Interviewer: Our starting design is a 64-residue minibinder against a TH1 domain-containing protein from Salmoninae.

The target sequence is: MKVLQIIRHERIKYSVPVVKYDRNGFKPRPRQLILTQTAAYVVDEAKIKQRVQYTTLKGVSVSTLSDGIIIFHIASEDVKQKGDLVIQCDHLFEVLTKLSVVANKQSAINVVQGSILFQIQAGKEGIVDFSSGQESMVYKDKNGHLMVVSTRTRAR

The binder starts as: QSRFLSRSERRAEIEALKAELFELFAARYRASQALASGSSSARSRIARYRKQIEEVAEKLDDLQ

Co-folded model of the target and the binder:
Amino acid sequence: MKVLQIIRHERIKYSVPVVKYDRNGFKPRPRQLILTQTAAYVVDEAKIKQRVQYTTLKGVSVSTLSDGIIIFHIASEDVKQKGDLVIQCDHLFEVLTKLSVVANKQSAINVVQGSILFQIQAGKEGIVDFSSGQESMVYKDKNGHLMVVSTRTRAR
Amino acid sequence: QSRFLSRSERRAEIEALKAELFELFAARYRASQALASGSSSARSRIARYRKQIEEVAEKLDDLQ
């Protein structure tokens, strides 16, 4: 069964390559983000890695900087409980625009300075720390935080 | 006015809408924090920002 045929039944509205940062150790993973009429999909070639129905999406957080990080805050009431989704996208505004127009999340997009708290799993939280510097970098620090350093340019 | 934008005019309009949209998201977020802290006047600001975000996002979606 082709993943694209399944996803297309939900009417694809936007598709973009992203980097997903694993909740377990923050390994960067190339993925495709596909936004449909009803859900956001994270896809690895032809395999659906995660489906986030917009009804389970509590909100989205982005930084005040130009890093392109987007954190999807997902309701934890699913019995197969997955944590929040951390991605990095070169097309931030296209994603935010579709979340506003298609997913009706215009009142749930947060612009956060400094740090964003997110859920790794039930009872376990992670932190993304945002700063500016001379080079763009994303790495896990010795305290277990995801460190995101961007150059001093506008969010794209 | 003009029914067509040049490539540079379209790009400039996109950048202006992006800046406006980001400022609106930030303003709405600040208003939501104020509402959570007990400011009842923030409720009307949140409603206004939501409307403005919808308008700007639709314009930006059409151009992107």

How does it sit?

Designer: The structures and binding changes here are all computed predictions, not observations. On the binder's first helix, K18, F22, F25 and A26 cover a largely hydrophobic target patch including F93, L96, I109 and V111, while R28 and Y29 lie along target residues 107 to 112. The second helix and tail run past the target's Q106, V101, K98, T97 and E94.

Interviewer: What does R28->Y do in the first helix?

Designer: Predicted affinity is much lower. The arginine hydrogen-bonds to the target's S107 backbone and N110, whereas the tyrosine variant has no reliable pose. A rigid ring probably cannot replace that flexible hydrogen-bond donor.

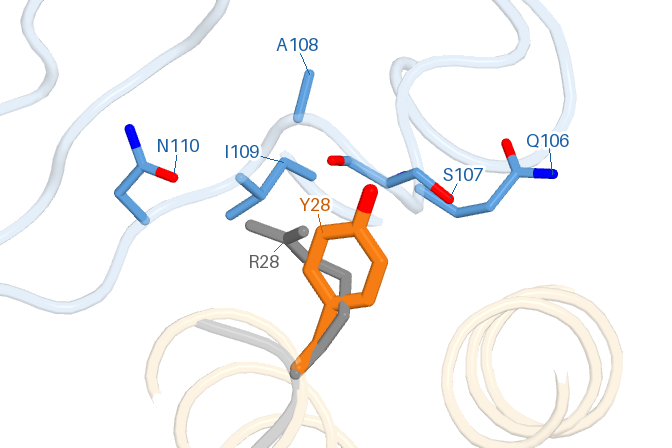
R28->Y laid onto the earlier pose near target S107 and N110, with the old side chain gray, the new one orange and target residues blue. In every panel, a dashed line is a polar contact in that particular model; the text counts only contacts that most of the models share.

Interviewer: And F22->L, R50->K, E54->K and Q64->H together?

Designer: They give far lower predicted affinity. Leucine keeps the target's F93 and V111 but loses T64 and A155. K50 still touches target Q106, K54 trades it for S100, V101 and N104, and H64 lets go of E94. No single substitution can be blamed.

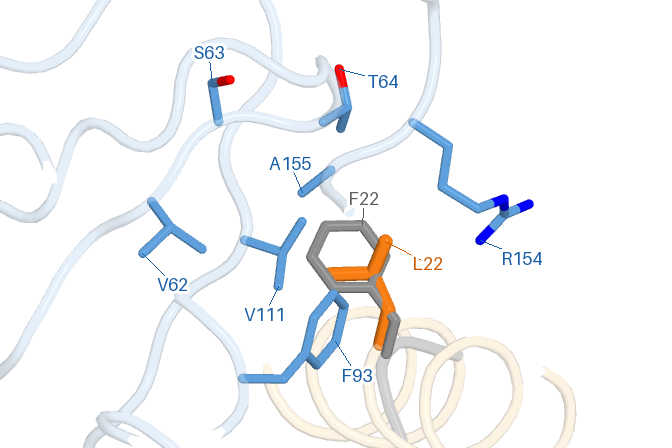
F22->L beside target T64, F93, V111 and A155.

Interviewer: What about R50->S alone, in the second helix?

Designer: Predicted affinity is about the same. Serine gives up the packing against target Q106, and binder R28 shifts its hydrogen bonds to the Q106 backbone. The long side chain at 50 seems dispensable, but the starting design remains the current lead.

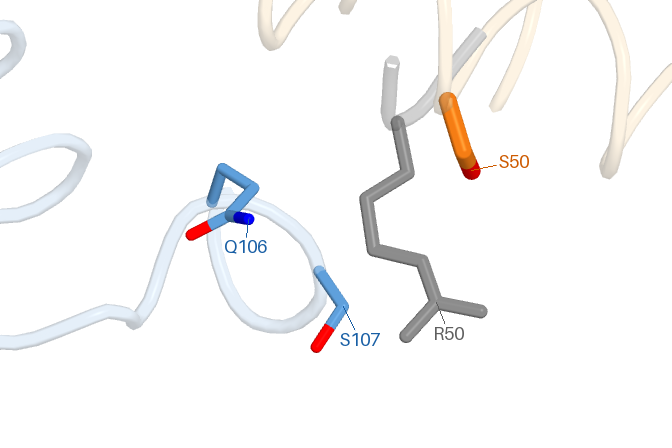
R50->S beside target Q106 and S107.

Interviewer: How does R28->Q fare?

Designer: It is much lower in predicted affinity. Glutamine holds none of arginine's contacts, the binder shifts, and its A26 and Y29 leave the target's V111. Polarity without arginine's reach and charge appears insufficient.

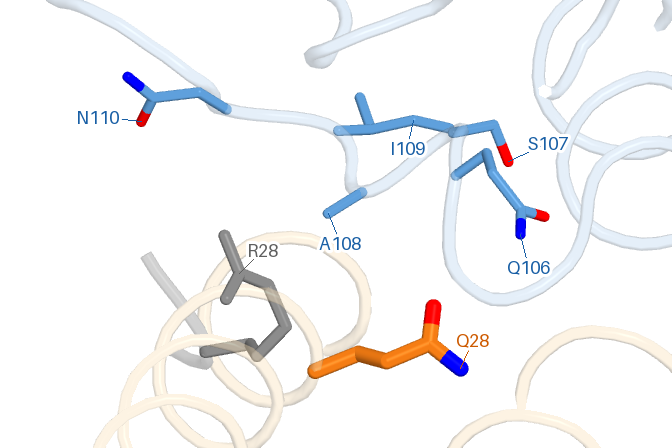
R28->Q beside target S107 and N110.

Interviewer: And E54->D, in the second helix?

Designer: This leaves predicted affinity essentially unchanged. Aspartate packs against and hydrogen-bonds to target Q106 just as glutamate does, so the extra length seems unnecessary. It is not kept.

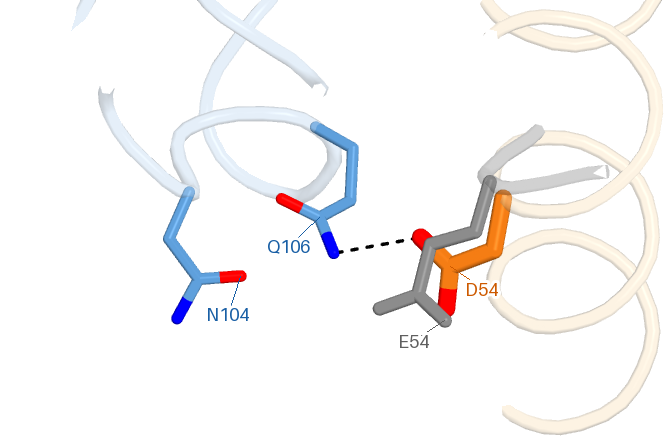
E54->D beside target N104 and Q106.

Interviewer: What happens with R28->I?

Designer: Predicted affinity ends up far lower. Isoleucine touches the target's Q106 and S107, but its side chain cannot form arginine's hydrogen bonds, and binder A26 and Y29 again lose V111. Packing alone seems a poor substitute at this polar site.

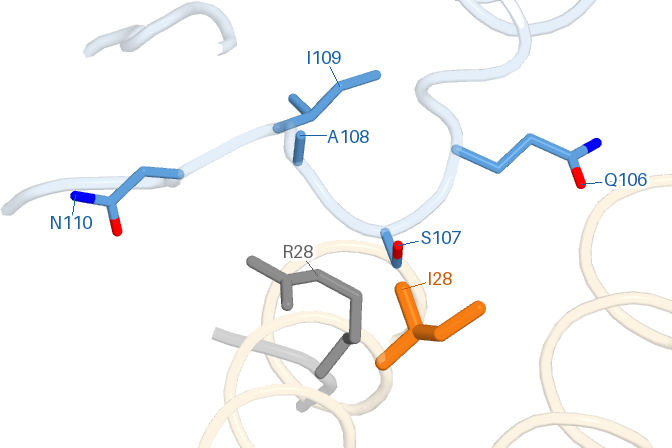
R28->I beside target Q106, S107 and N110.

Interviewer: The next round combines R28->Q, Y29->I, R50->P and Q64->E.

Designer: Predicted affinity is much lower, with no dependable pose to inspect. R28->Q alone may be enough to explain that. The variant also removes the ring lying across target N110, V111 and V112, and puts proline in a helix, but those effects cannot be separated.

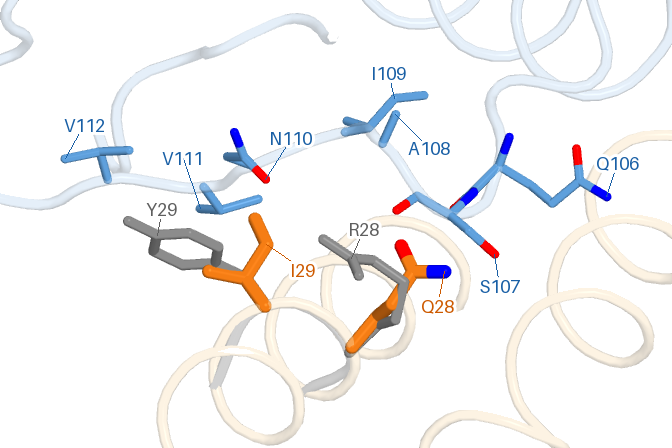
Y29->I and R28->Q laid onto the earlier pose near target S107, N110, V111 and V112.

Interviewer: What does E54->T give?

Designer: Higher predicted affinity, making it the current lead. Threonine keeps the hydrogen bond to target Q106 without glutamate's packing there, and binder F25 gains the target's V111 as Y29 loses it. Since aspartate makes no difference, a small uncharged partner may suit Q106, though the contacts don't settle why.

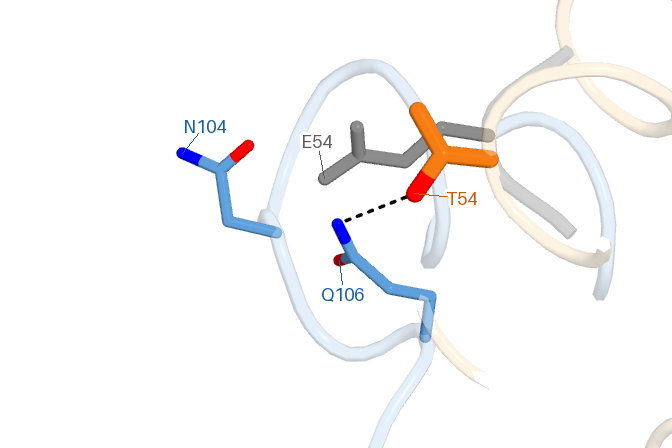
E54->T beside target N104 and Q106.

Interviewer: On that background, what about D61->E, late in the second helix?

Designer: Predicted affinity is lower. Both acids form a salt bridge with target K98 and touch T97, but glutamate loses V101. Binder F25 also leaves the target's V111, and R50 loses a hydrogen bond to S107. The longer side chain may nudge the helices out of place.

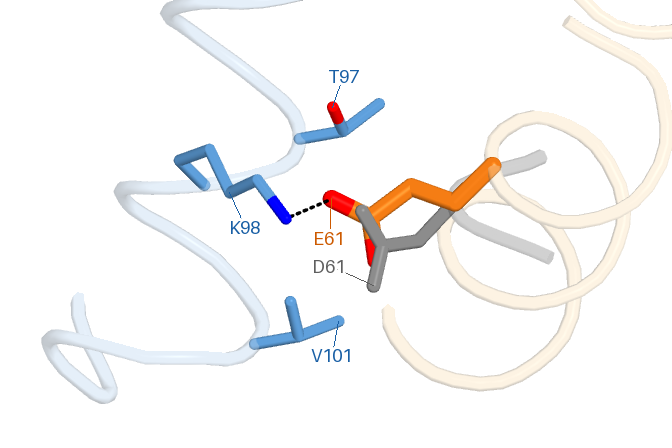
D61->E beside target T97, K98 and V101.

Interviewer: And L5->P, R28->Y, D61->I and Q64->L?

Designer: The combination has far lower predicted affinity and no trustworthy pose. Binder L5 has no steady contact to lose, but the charge pairing with target K98 goes, as does the polar side chain beside E94. R28->Y, already damaging in the starting design, could account for the result.

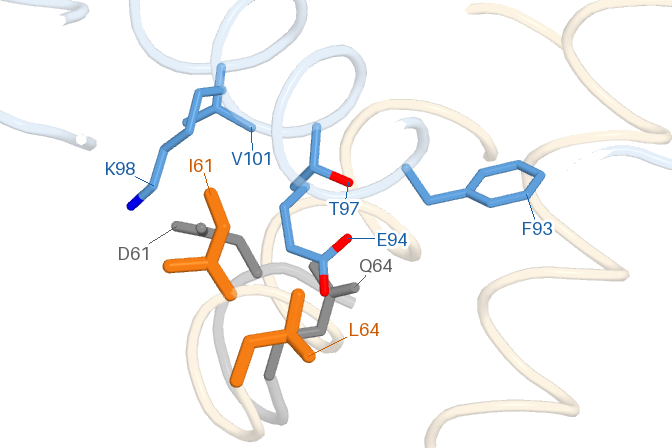
D61->I and Q64->L near target E94, T97, K98 and V101.

Interviewer: What does F22->H do in the first helix?

Designer: It makes predicted affinity much lower. In the current lead, phenylalanine nestles among the target's V62, T64, F93 and V111; with histidine, the binder's placement is uncertain. A smaller, polar ring probably suits that greasy pocket poorly.

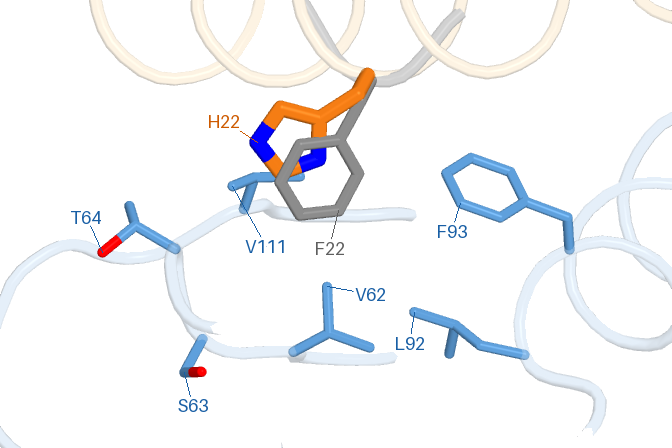
F22->H laid onto the earlier pose among target V62, T64, F93 and V111.

Interviewer: And D61->L by itself?

Designer: Predicted affinity is far lower. Leucine touches target K98 and V101 but cannot make aspartate's salt bridge, and binder Q64 loses the target's E94. Taken with the glutamate result, this suggests that both charge and short length matter.

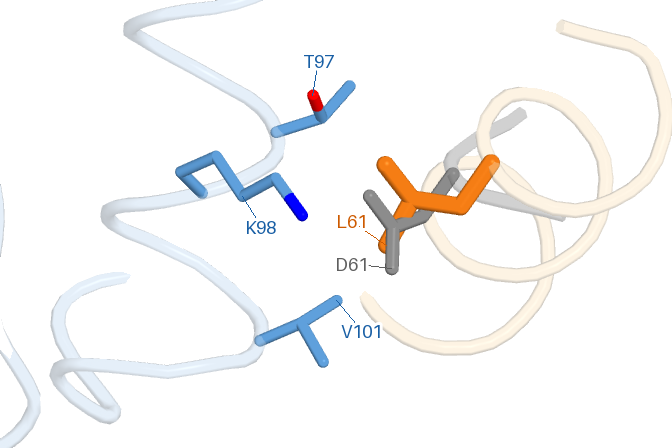
D61->L beside target T97, K98 and V101.

Interviewer: What comes of S2->F, K18->R, S32->K and A57->V?

Designer: Predicted affinity is higher, and all four carry forward in the current lead. R18 keeps lysine's packing on target F93 and adds a salt bridge to E94. Unlike serine, K32 reaches the target's S107 backbone and N110, taking over those hydrogen bonds as R28 turns toward Q106. V57 rests on target T97 and S100, which alanine only grazes. Position 2 makes no steady contact either way. The added pairing and packing plausibly help, but no substitution can take individual credit.

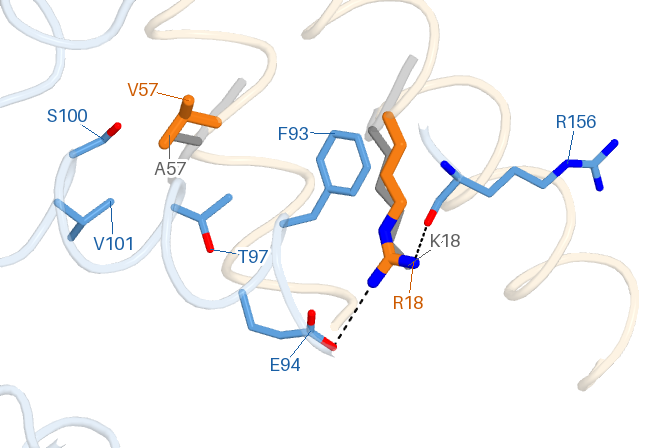
K18->R and A57->V beside target F93, E94, T97 and S100.

Interviewer: How about R18->L, F25->Y, D61->L and Q64->M?

Designer: That round yields much lower predicted affinity. The salt bridges to target E94 and K98 vanish, along with Q64's hydrogen bond to target T97, while Y25 keeps phenylalanine's contacts with I109 and V111. Lost charge pairing is a likely cause, given D61->L alone, so the tyrosine cannot be judged.

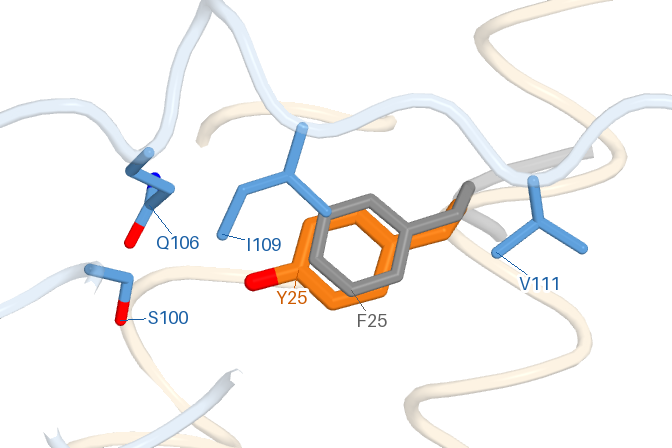
F25->Y beside target I109 and V111.

Interviewer: And A26->V, R28->S, K32->N and V57->L?

Designer: Predicted affinity is far lower, and the binder lands on a different surface, around the target's Y14, P17 and Q32. The hydrogen bonds from positions 28 and 32 to target residues 106 to 110 disappear, as does packing on V111, T97 and S100. Losing both long donors may release the original site, though the bulkier residues at 26 and 57 could contribute.

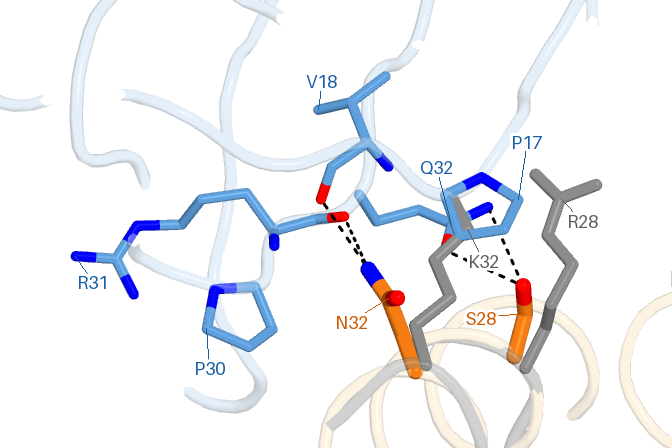
K32->N and R28->S, with the old binder laid onto the new pose near target P17, V18, P30, R31 and Q32.

Interviewer: What does E23->S do in the first helix?

Designer: Predicted affinity holds about level. Glutamate only brushes the target's R154 and serine makes no lasting contact, so the position appears peripheral. The current lead stays.

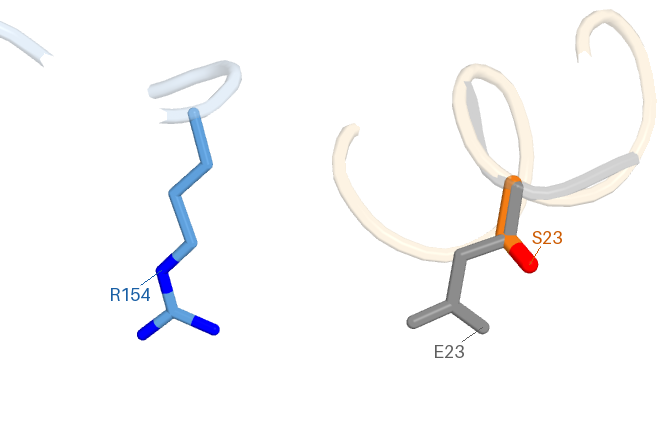
E23->S near target R154.

Interviewer: Which design comes out best overall?

Designer: The one carrying S2->F, K18->R, S32->K, E54->T and A57->V, with higher predicted affinity than the start and a confidently modelled interface.

Its sequence is: QFRFLSRSERRAEIEALRAELFELFAARYRAKQALASGSSSARSRIARYRKQITEVVEKLDDLQ

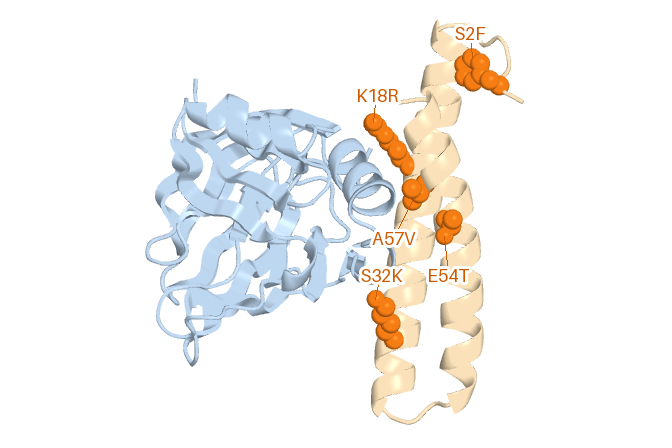
The whole final complex, with the target pale blue, the binder pale orange and side chains that differ from the start as orange spheres.

Interviewer: So what does this target want from a binder?

Designer: The predictions favor a hydrophobic center with well-matched polar edges. Binder F22 fills the pocket by target F93 and V111, supported by F25, A26 and Y29. Arginine at 28 hydrogen-bonds to the target stretch from Q106 to N110, short acidic D61 pairs with target K98, and small, neutral T54 meets Q106. R18, K32 and V57 are favored as a group, adding a salt bridge, hydrogen bonds and packing. Positions 23 and 50 tolerate serine. The predictions argue against replacing R28, putting a polar ring at 22, and lengthening D61 or making it hydrophobic.